Researcher: The target is an HTH arsR-type domain-containing protein from Bacillus: MTNTFYTETNELERAAEILRVLAHPARLQIVHLLIKKKSLHVFELQKSLSMLQVTVSQHLNKMRSHRVVSYERKGTEIHYRVDDEQVKKTVKVLIG

The starting antibody Fv, numbered sequentially along each chain, is: VH: QITLKESGPTLVKPTQTLTLTCTFSGFSLSSYDVILSWIRQPPGKALEWLASINSEDLKVYNPSLKSRLTVTKDTSKNQVVLTMTNMDPVDTATYYCARIYGRETDYWGQGTLVTVSS VL: DIQMTQSPSSLSTSVGDRVTITCRASQDIGNFLAWYQQKPGKAPKLLIYDATKLQSGVASRFSGSGSGTDFTFTISSLQPEDVATYFCQQLFSNVFTFGQGTKLEIK

Computed backbone of the complex, before any changes:
Amino acid sequence: MTNTFYTETNELERAAEILRVLAHPARLQIVHLLIKKKSLHVFELQKSLSMLQVTVSQHLNKMRSHRVVSYERKGTEIHYRVDDEQVKKTVKVLIG
Amino acid sequence: QITLKESGPTLVKPTQTLTLTCTFSGFSLSSYDVILSWIRQPPGKALEWLASINSEDLKVYNPSLKSRLTVTKDTSKNQVVLTMTNMDPVDTATYYCARIYGRETDYWGQGTLVTVSS
Amino acid sequence: DIQMTQSPSSLSTSVGDRVTITCRASQDIGNFLAWYQQKPGKAPKLLIYDATKLQSGVASRFSGSGSGTDFTFTISSLQPEDVATYFCQQLFSNVFTFGQGTKLEIK
């Protein structure tokens, strides 16, 4: 017997994790916008999506903890982006 | 029909801890776009936001009062509880609970006047 | 904290007059502004959200305008039932600050 089942299980667990995190209209909107704009600050997301700051931050924190988005500190600002190619491809298939 | 109602003591002595309960109906705090907030208004003065809590237990506090405030929820009872420690006469106010839905504070309780005096 | 400077603090005018109240934010808050009416002994009632949008069930004589830092609330023709205190609230930051209020009375 080989480790093929364990490898497929790990890949399936990651895929399921990505799908669970993306299964929210607001998180899809955020990721879609980040893919289009490359990198955005929370205030830009808040204004573009018409969401409360706490709501945007909550979604971003959830997506970051599951590695769906990443961030970079630029001085006093945090800028978010999407680096995961599976996330980008998934969002492009679902919403273009 | 959406309602919110504040309950708790109306008279508190200085240094005591205030505990207020907001009981609500007609909506669920398990909804992702709902936030419950506590707001107070001293007699004849401006409204002051105190704390909020959402469906995922994300809590936000007024920074000037953060050390004195705790907000908790019991989703099964449709209740949100505010605790405020070390009460002082300047904390005399009407205390409201209110619902934020999306970007709007659309429903308010009637408010409860809490007087802090010896 | 984002400071909300509301003016005037009080206003007395006649039925049928146009009423204008202003709020200024200490920083750009986009359109994250609401206007409320509060009658004595009652909880506030939401009138305008997103700076310009009329809440459902609110009379069309009420309106809001502005974005960024300067906002205006207007009653096009004052009615007797509009006697109340009016105030703004910003919802851009997590500390939802309010204006000090404008007490509106009829002469």

Modeller: All structures and binding effects here are computed predictions that experiments would have to confirm.

Researcher: The first mutant changes heavy-chain tyrosine 32 to alanine and light-chain leucine 91 to alanine. The tyrosine rests against target His24 and His59, and the leucine grazes target Gln46 and Leu52. Is this an improvement or a regression?

Modeller: A predicted regression. No reliable pose emerges. Trimming both side chains may remove useful packing, but their effects cannot be separated.

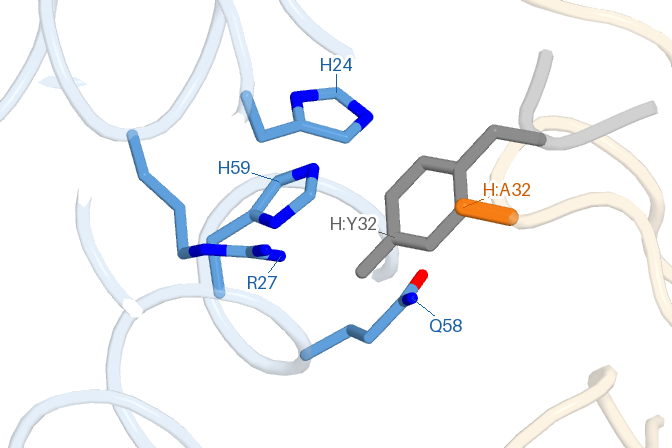
Heavy-chain tyrosine 32 to alanine near target His24 and His59, with the old side chain gray, the new one orange and target residues blue. Throughout, dashed lines are the polar contacts of just the one model drawn; only those that persist from model to model count as bonds in the text.

Researcher: Take heavy-chain isoleucine 100 to leucine and light-chain glycine 30 to tyrosine. The originals just reach target Leu52 and Lys47, respectively. Where does this mutant stand?

Modeller: Level with the starting design in the predictions, so neither change stays. Both new residues pack against those partners, but light-chain Asp28 loses its salt bridge to target Lys47, and light-chain Phe32 and Phe92 lose some packing. Gains and losses may cancel.

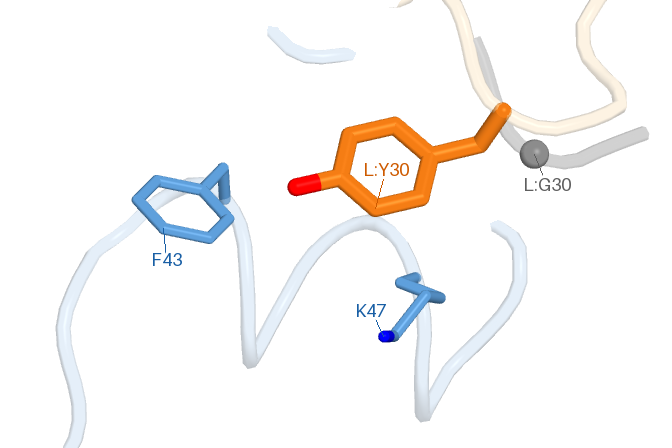
Light-chain glycine 30 to tyrosine near target Phe43 and Lys47.

Researcher: How do heavy-chain tyrosine 32 to glutamine and glutamate 56 to histidine alter the interaction? The tyrosine meets target His24 and His59, and the glutamate hydrogen-bonds to target Gln58.

Modeller: The predicted interaction is diminished. Losing those contacts could be responsible, though the pose is too uncertain to tell.

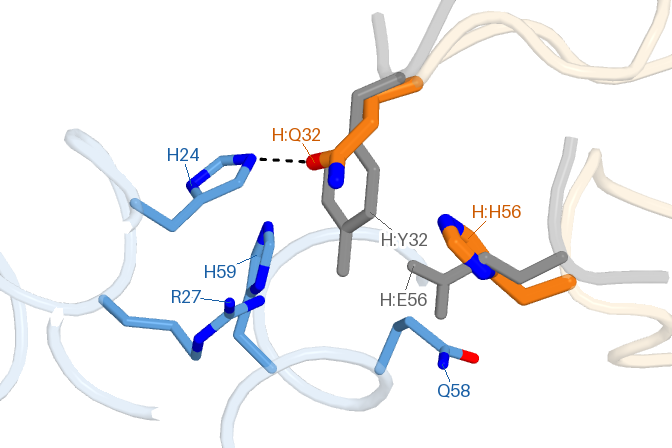
Heavy-chain tyrosine 32 to glutamine and glutamate 56 to histidine near target His24, Gln58 and His59.

Researcher: Consider heavy-chain tyrosine 32 to aspartate and glycine 102 to lysine, with light-chain glycine 30 to serine and asparagine 94 to aspartate. On the target, the tyrosine meets both histidines, the glycines graze Leu52 and Lys47, and the asparagine bonds to Gln53 and Val54. Favourable or unfavourable?

Modeller: Favourable, as modelled, and this becomes the running best. Heavy-chain Asp32 hydrogen-bonds to target His24, while heavy-chain Lys102 only skims target Leu52. Light-chain Ser30 packs against target Lys47, and light-chain Asp94 keeps the bond to target Val54 but not Gln53. A carboxylate may suit the histidines, but no single change can take the credit.

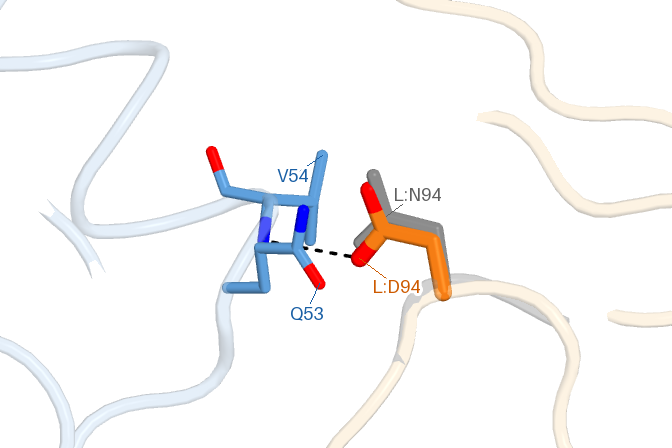
Light-chain asparagine 94 to aspartate near target Gln53 and Val54.

Researcher: What would you expect from heavy-chain aspartate 33 to proline and isoleucine 100 to glutamate? The originals lightly touch target Thr55 and Leu52, respectively.

Modeller: I would expect much weaker binding. There is no dependable pose, but proline may distort the loop, and a charge may sit poorly beside the target's leucine.

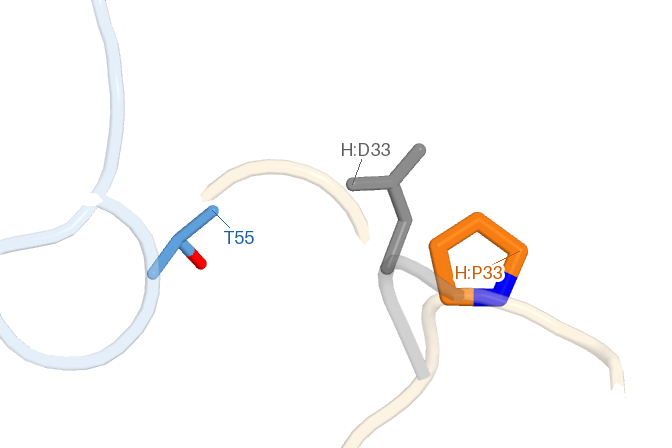
Heavy-chain aspartate 33 to proline, laid onto the earlier design's pose, near target Thr55.

Researcher: Next are heavy-chain aspartate 32 to valine, glutamate 56 to aspartate and leucine 58 to methionine, with light-chain aspartate 94 to asparagine. The heavy-chain residues contact target His24, Gln58 and Val54, respectively, and the light-chain one target Gln53 and Val54. Improvement or regression?

Modeller: Neither; it is predicted to perform on par, so the running best stays. Heavy-chain Val32 lies against target Gln58 and His59, heavy-chain Asp56 bonds to target Gln58, and heavy-chain Met58 and Ile35 meet target Val54. Light-chain Asn94 regains the backbone bond to target Gln53. Lost hydrogen bonds to target His24 and Ser50 may offset these gains.

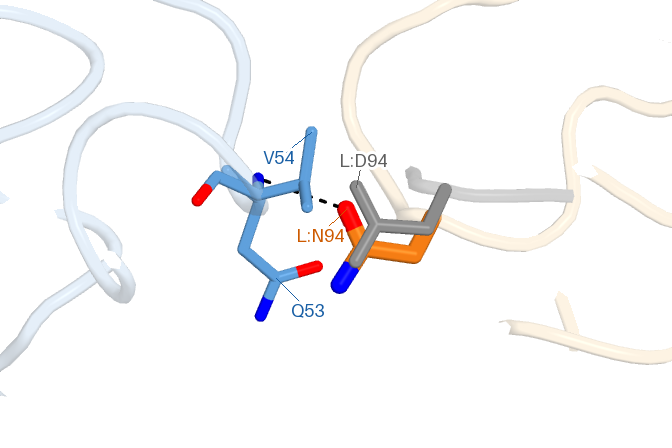
Light-chain aspartate 94 to asparagine near target Gln53 and Val54.

Researcher: Where do heavy-chain leucine 58 to methionine and glutamate 104 to alanine leave us? The leucine contacts target Val54, and the glutamate has no lasting target contact.

Modeller: Ahead in predicted binding, so both carry forward. Heavy-chain Met58 spans target Val54 and Gln58. Heavy-chain Arg103 shifts its hydrogen bond to the backbone of target Ser50 and leaves target Leu52. Methionine's reach may help, but it also appears in the previous, level mutant, so removing the glutamate could matter indirectly.

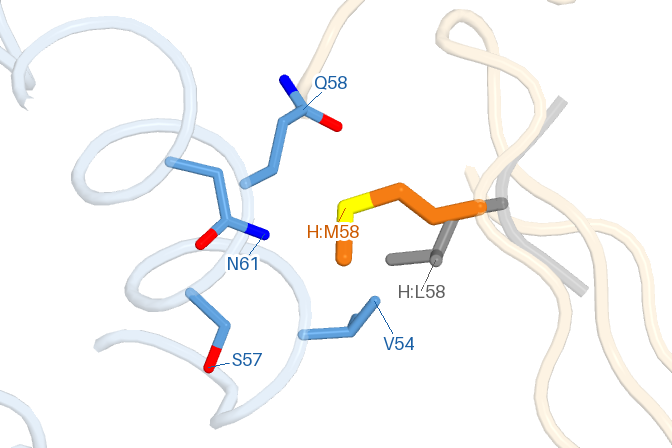
Heavy-chain leucine 58 to methionine near target Val54 and Gln58.

Researcher: Now heavy-chain glutamate 56 to aspartate and isoleucine 100 to valine, with light-chain serine 30 to glycine and serine 93 to asparagine. In order, the originals contact target Gln58, Leu52 faintly, Lys47, and Gln53 faintly. How is the interaction altered?

Modeller: It is greatly diminished in the prediction. Heavy-chain Asp56 and Ser55 gain hydrogen bonds to target Gln58, light-chain Gly30 loosens contact with target Lys47, and the other two changed residues stay peripheral. These contacts do not explain so large a drop.

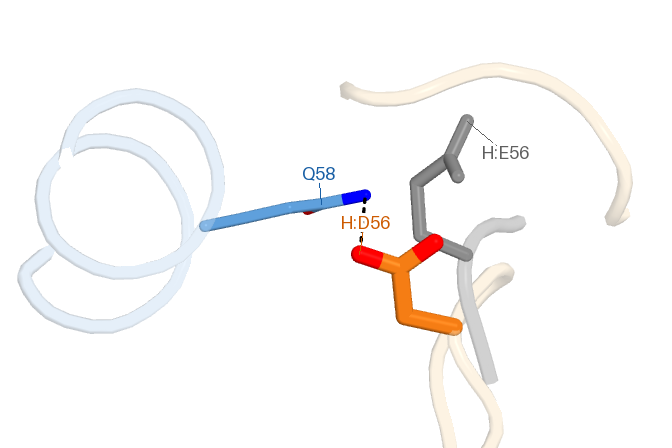
Heavy-chain glutamate 56 to aspartate near target Gln58.

Researcher: Is heavy-chain aspartate 32 to glutamine with light-chain phenylalanine 32 to tyrosine favourable or unfavourable? The aspartate bonds to target His24, and the ring sits against target Gln46, Ser50, Met51 and Leu52.

Modeller: Unfavourable, as computed. Both sets of contacts survive, and the tyrosine adds bonds to the backbone of target Gln46 and Met51, so the contacts offer no clear cause. Losing the charge or burying a hydroxyl might carry a cost.

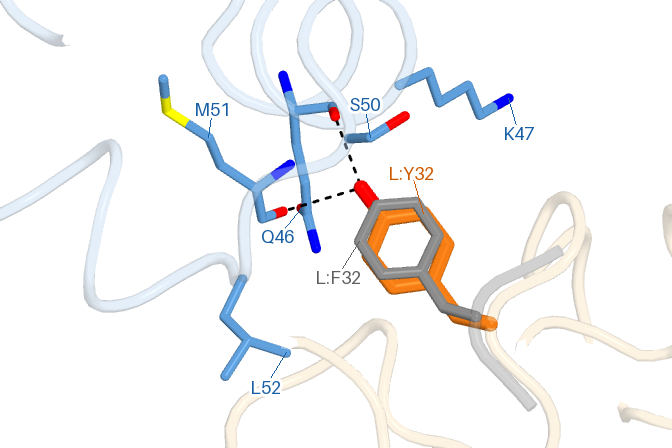
Light-chain phenylalanine 32 to tyrosine near target Gln46, Ser50, Met51 and Leu52.

Researcher: What should light-chain leucine 91 to glycine and aspartate 94 to asparagine do? The leucine brushes target Leu52, and the aspartate bonds to target Gln53 and Val54.

Modeller: They are expected to weaken binding sharply, and no convincing pose appears. The asparagine is tolerated earlier, so suspicion falls on the glycine, which may leave the loop unsupported.

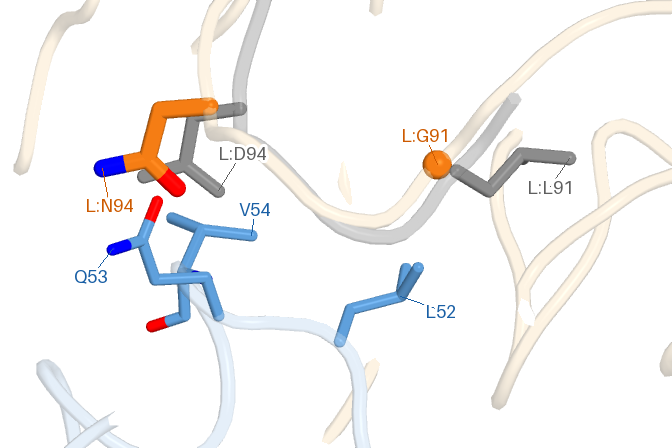
Light-chain leucine 91 to glycine and aspartate 94 to asparagine near target Leu52, Gln53 and Val54.

Researcher: Take heavy-chain aspartate 33 to glutamate and isoleucine 35 to methionine. The aspartate now has no persistent target contact, and the isoleucine grazes target Leu52 and Val54. Improvement or regression?

Modeller: A predicted improvement, and the new running best. Heavy-chain Met35 settles against target Val54, while heavy-chain Glu33 finds no steady partner. Heavy-chain Asp32 gives up its bond to target His24 and now bonds to target His59 and, through its backbone, target Thr55. Light-chain Phe32 loses its packing with target Leu52. Better nonpolar cover of the target's valine is a plausible reason, though neither change is isolated.

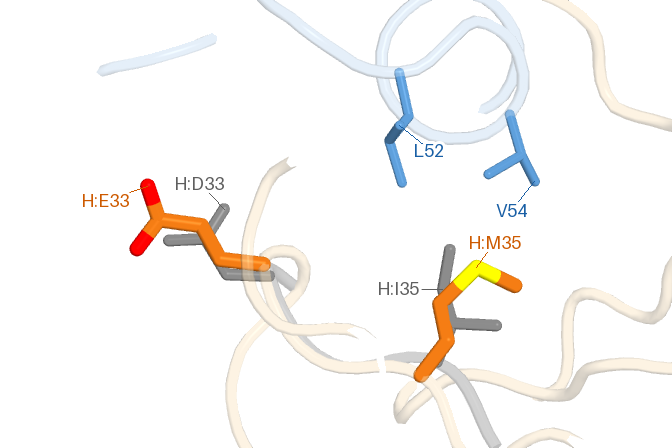
Heavy-chain isoleucine 35 to methionine and aspartate 33 to glutamate, with target Leu52 and Val54.

Researcher: Consider heavy-chain aspartate 32 to serine, methionine 35 to valine, lysine 102 to asparagine and arginine 103 to methionine. The first two make the contacts just described, the lysine skims target Leu52, and the arginine bonds to target Ser50. Where does this stand?

Modeller: Far behind the running best in predicted binding. The serine only grazes target His24, the valine moves to target Leu52, the asparagine has no stable contact, and the new methionine meets target Met51 and Leu52. This packing apparently cannot replace the lost hydrogen bonds and cover of target Val54.

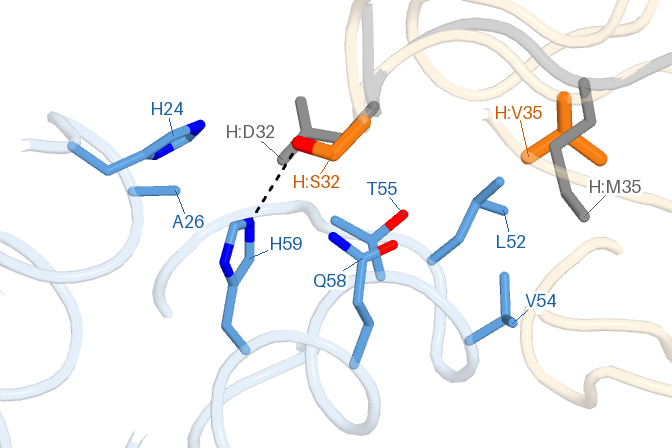
Heavy-chain aspartate 32 to serine and methionine 35 to valine near target His24, Leu52, Val54, Thr55 and His59.

Researcher: How do heavy-chain arginine 103 to serine and light-chain aspartate 28 to glutamate affect the interaction? The arginine bonds to the backbone of target Ser50, and the aspartate forms a salt bridge with target Lys47.

Modeller: The modelled interaction is diminished. Both links give way to glancing contacts. Serine is probably too short, and glutamate may put the same charge in a less useful place.

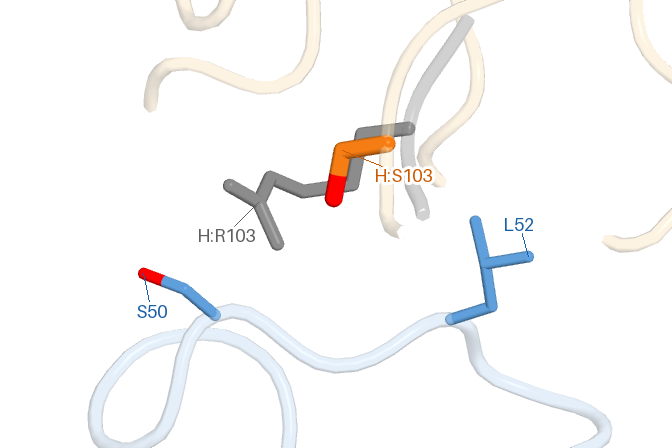
Heavy-chain arginine 103 to serine near target Ser50 and Leu52.

Researcher: And heavy-chain arginine 103 to tryptophan with light-chain serine 93 to asparagine? The arginine holds target Ser50, and the serine just reaches target Gln53. Favourable or unfavourable?

Modeller: Strongly unfavourable in the prediction, with no trustworthy pose. The bulky ring may not fit, but the asparagine also appears in an earlier large drop, so either could be responsible.

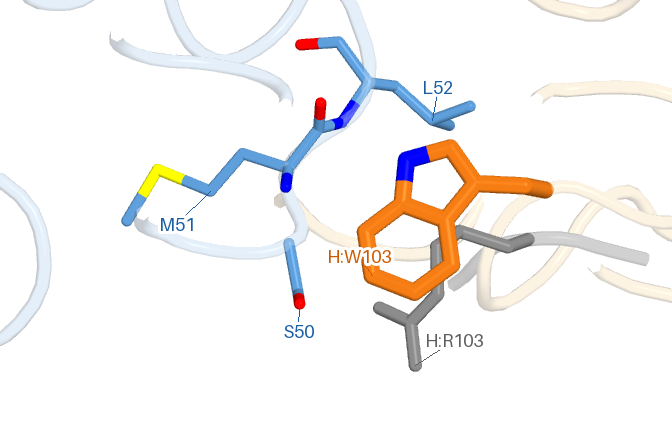
Heavy-chain arginine 103 to tryptophan near target Ser50, Met51 and Leu52.

Researcher: What would light-chain serine 30 to glycine and aspartate 94 to asparagine do to binding? The serine leans on target Lys47, and the aspartate bonds to target Gln53 and Val54.

Modeller: Probably nothing, by the predictions, so the running best stays. Glycine loosens its contact, while asparagine preserves the aspartate's. Those bonds involve backbone atoms, which may explain why the charge seems dispensable.

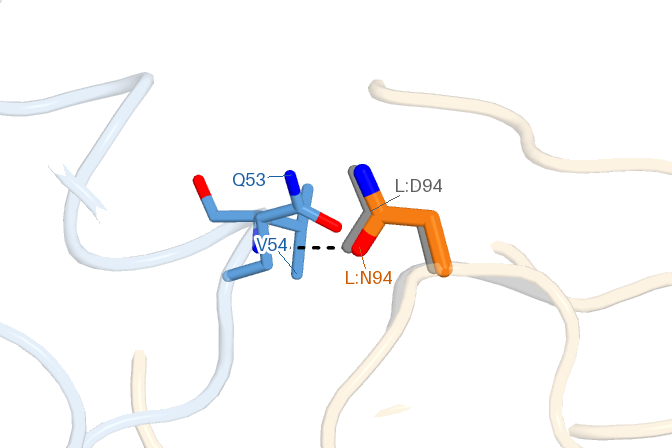
Light-chain aspartate 94 to asparagine near target Gln53 and Val54.

Researcher: Is heavy-chain arginine 103 to phenylalanine with light-chain aspartate 94 to threonine an improvement or a regression? The arginine bonds to target Ser50, and the aspartate to target Gln53 and Val54.

Modeller: A large predicted regression. Phenylalanine lies against target Ser50, Met51 and Leu52, and threonine against target Gln53 and Val54. Both positions lose their hydrogen bonds, which likely outweighs the added packing.

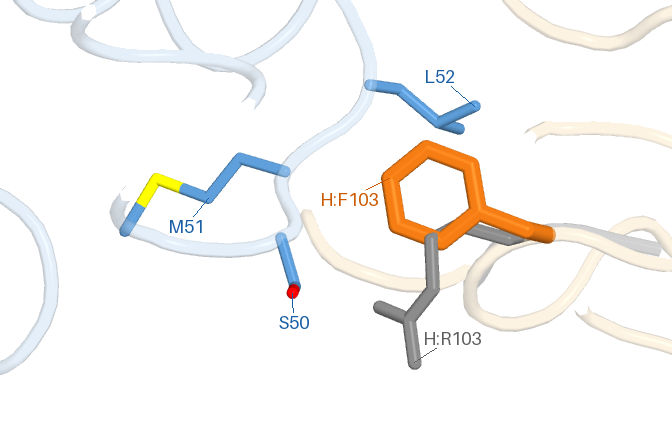
Heavy-chain arginine 103 to phenylalanine near target Ser50, Met51 and Leu52.

Researcher: Take heavy-chain aspartate 32 to glutamate, with light-chain aspartate 28 to proline, leucine 91 to tyrosine and phenylalanine 92 to tryptophan. On the target, the first bonds to Thr55 and His59, the second pairs with Lys47, the third brushes Leu52, and the fourth covers Phe43, Gln46 and Lys47. Where does this stand?

Modeller: Far behind, as computed. The glutamate bonds to target His24 and His59, the tyrosine meets target Leu52, and the tryptophan keeps the old ring's contacts. The salt bridge and the bond to target Thr55 disappear, as does heavy-chain Glu56's packing with target Gln58. Those losses, or crowding by larger rings, may explain the drop.

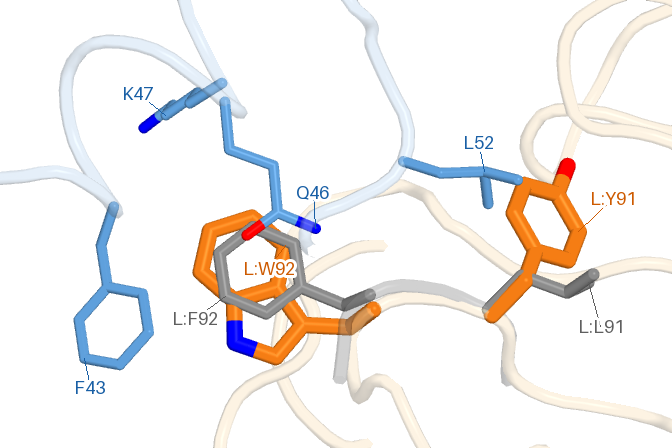
Light-chain phenylalanine 92 to tryptophan and leucine 91 to tyrosine near target Phe43, Gln46, Lys47 and Leu52.

Researcher: Which design is best overall?

Modeller: The predictions favour this one: VH: QITLKESGPTLVKPTQTLTLTCTFSGFSLSSDEVMLSWIRQPPGKALEWLASINSEDMKVYNPSLKSRLTVTKDTSKNQVVLTMTNMDPVDTATYYCARIYKRATDYWGQGTLVTVSS VL: DIQMTQSPSSLSTSVGDRVTITCRASQDISNFLAWYQQKPGKAPKLLIYDATKLQSGVASRFSGSGSGTDFTFTISSLQPEDVATYFCQQLFSDVFTFGQGTKLEIK

It carries heavy-chain Asp32, Glu33, Met35, Met58, Lys102 and Ala104, with light-chain Ser30 and Asp94. Its predicted binding is far better than the starting design's, and its interface is modelled with moderate confidence.

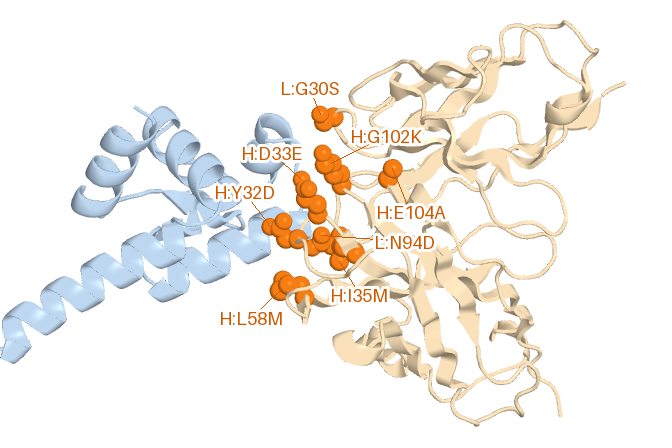
The final complex, with the target pale blue, the binder pale orange and side chains that differ from the start as orange spheres.

Researcher: What does this target want from a binder?

Modeller: The predictions favour flexible nonpolar side chains around target Val54, as in heavy-chain Met35 and Met58. They favour aspartate at heavy-chain 32 near the target histidines, though valine appears in a level mutant. Heavy-chain Asn54 and Arg103 supply hydrogen bonds to target Gln58 and Ser50. Light-chain Asp28 pairs with target Lys47, and light-chain Phe32 and Phe92 provide aromatic packing around target Gln46. Light-chain 94 accepts aspartate or asparagine for bonding to target Gln53 and Val54.

Because the changes come in groups, individual lessons remain inferences. Still, the predictions disfavour every mutant that replaces heavy-chain Arg103, light-chain Asp28 or light-chain Leu91, or introduces light-chain Asn93. They also argue against trading hydrogen bonds for extra packing around target Leu52.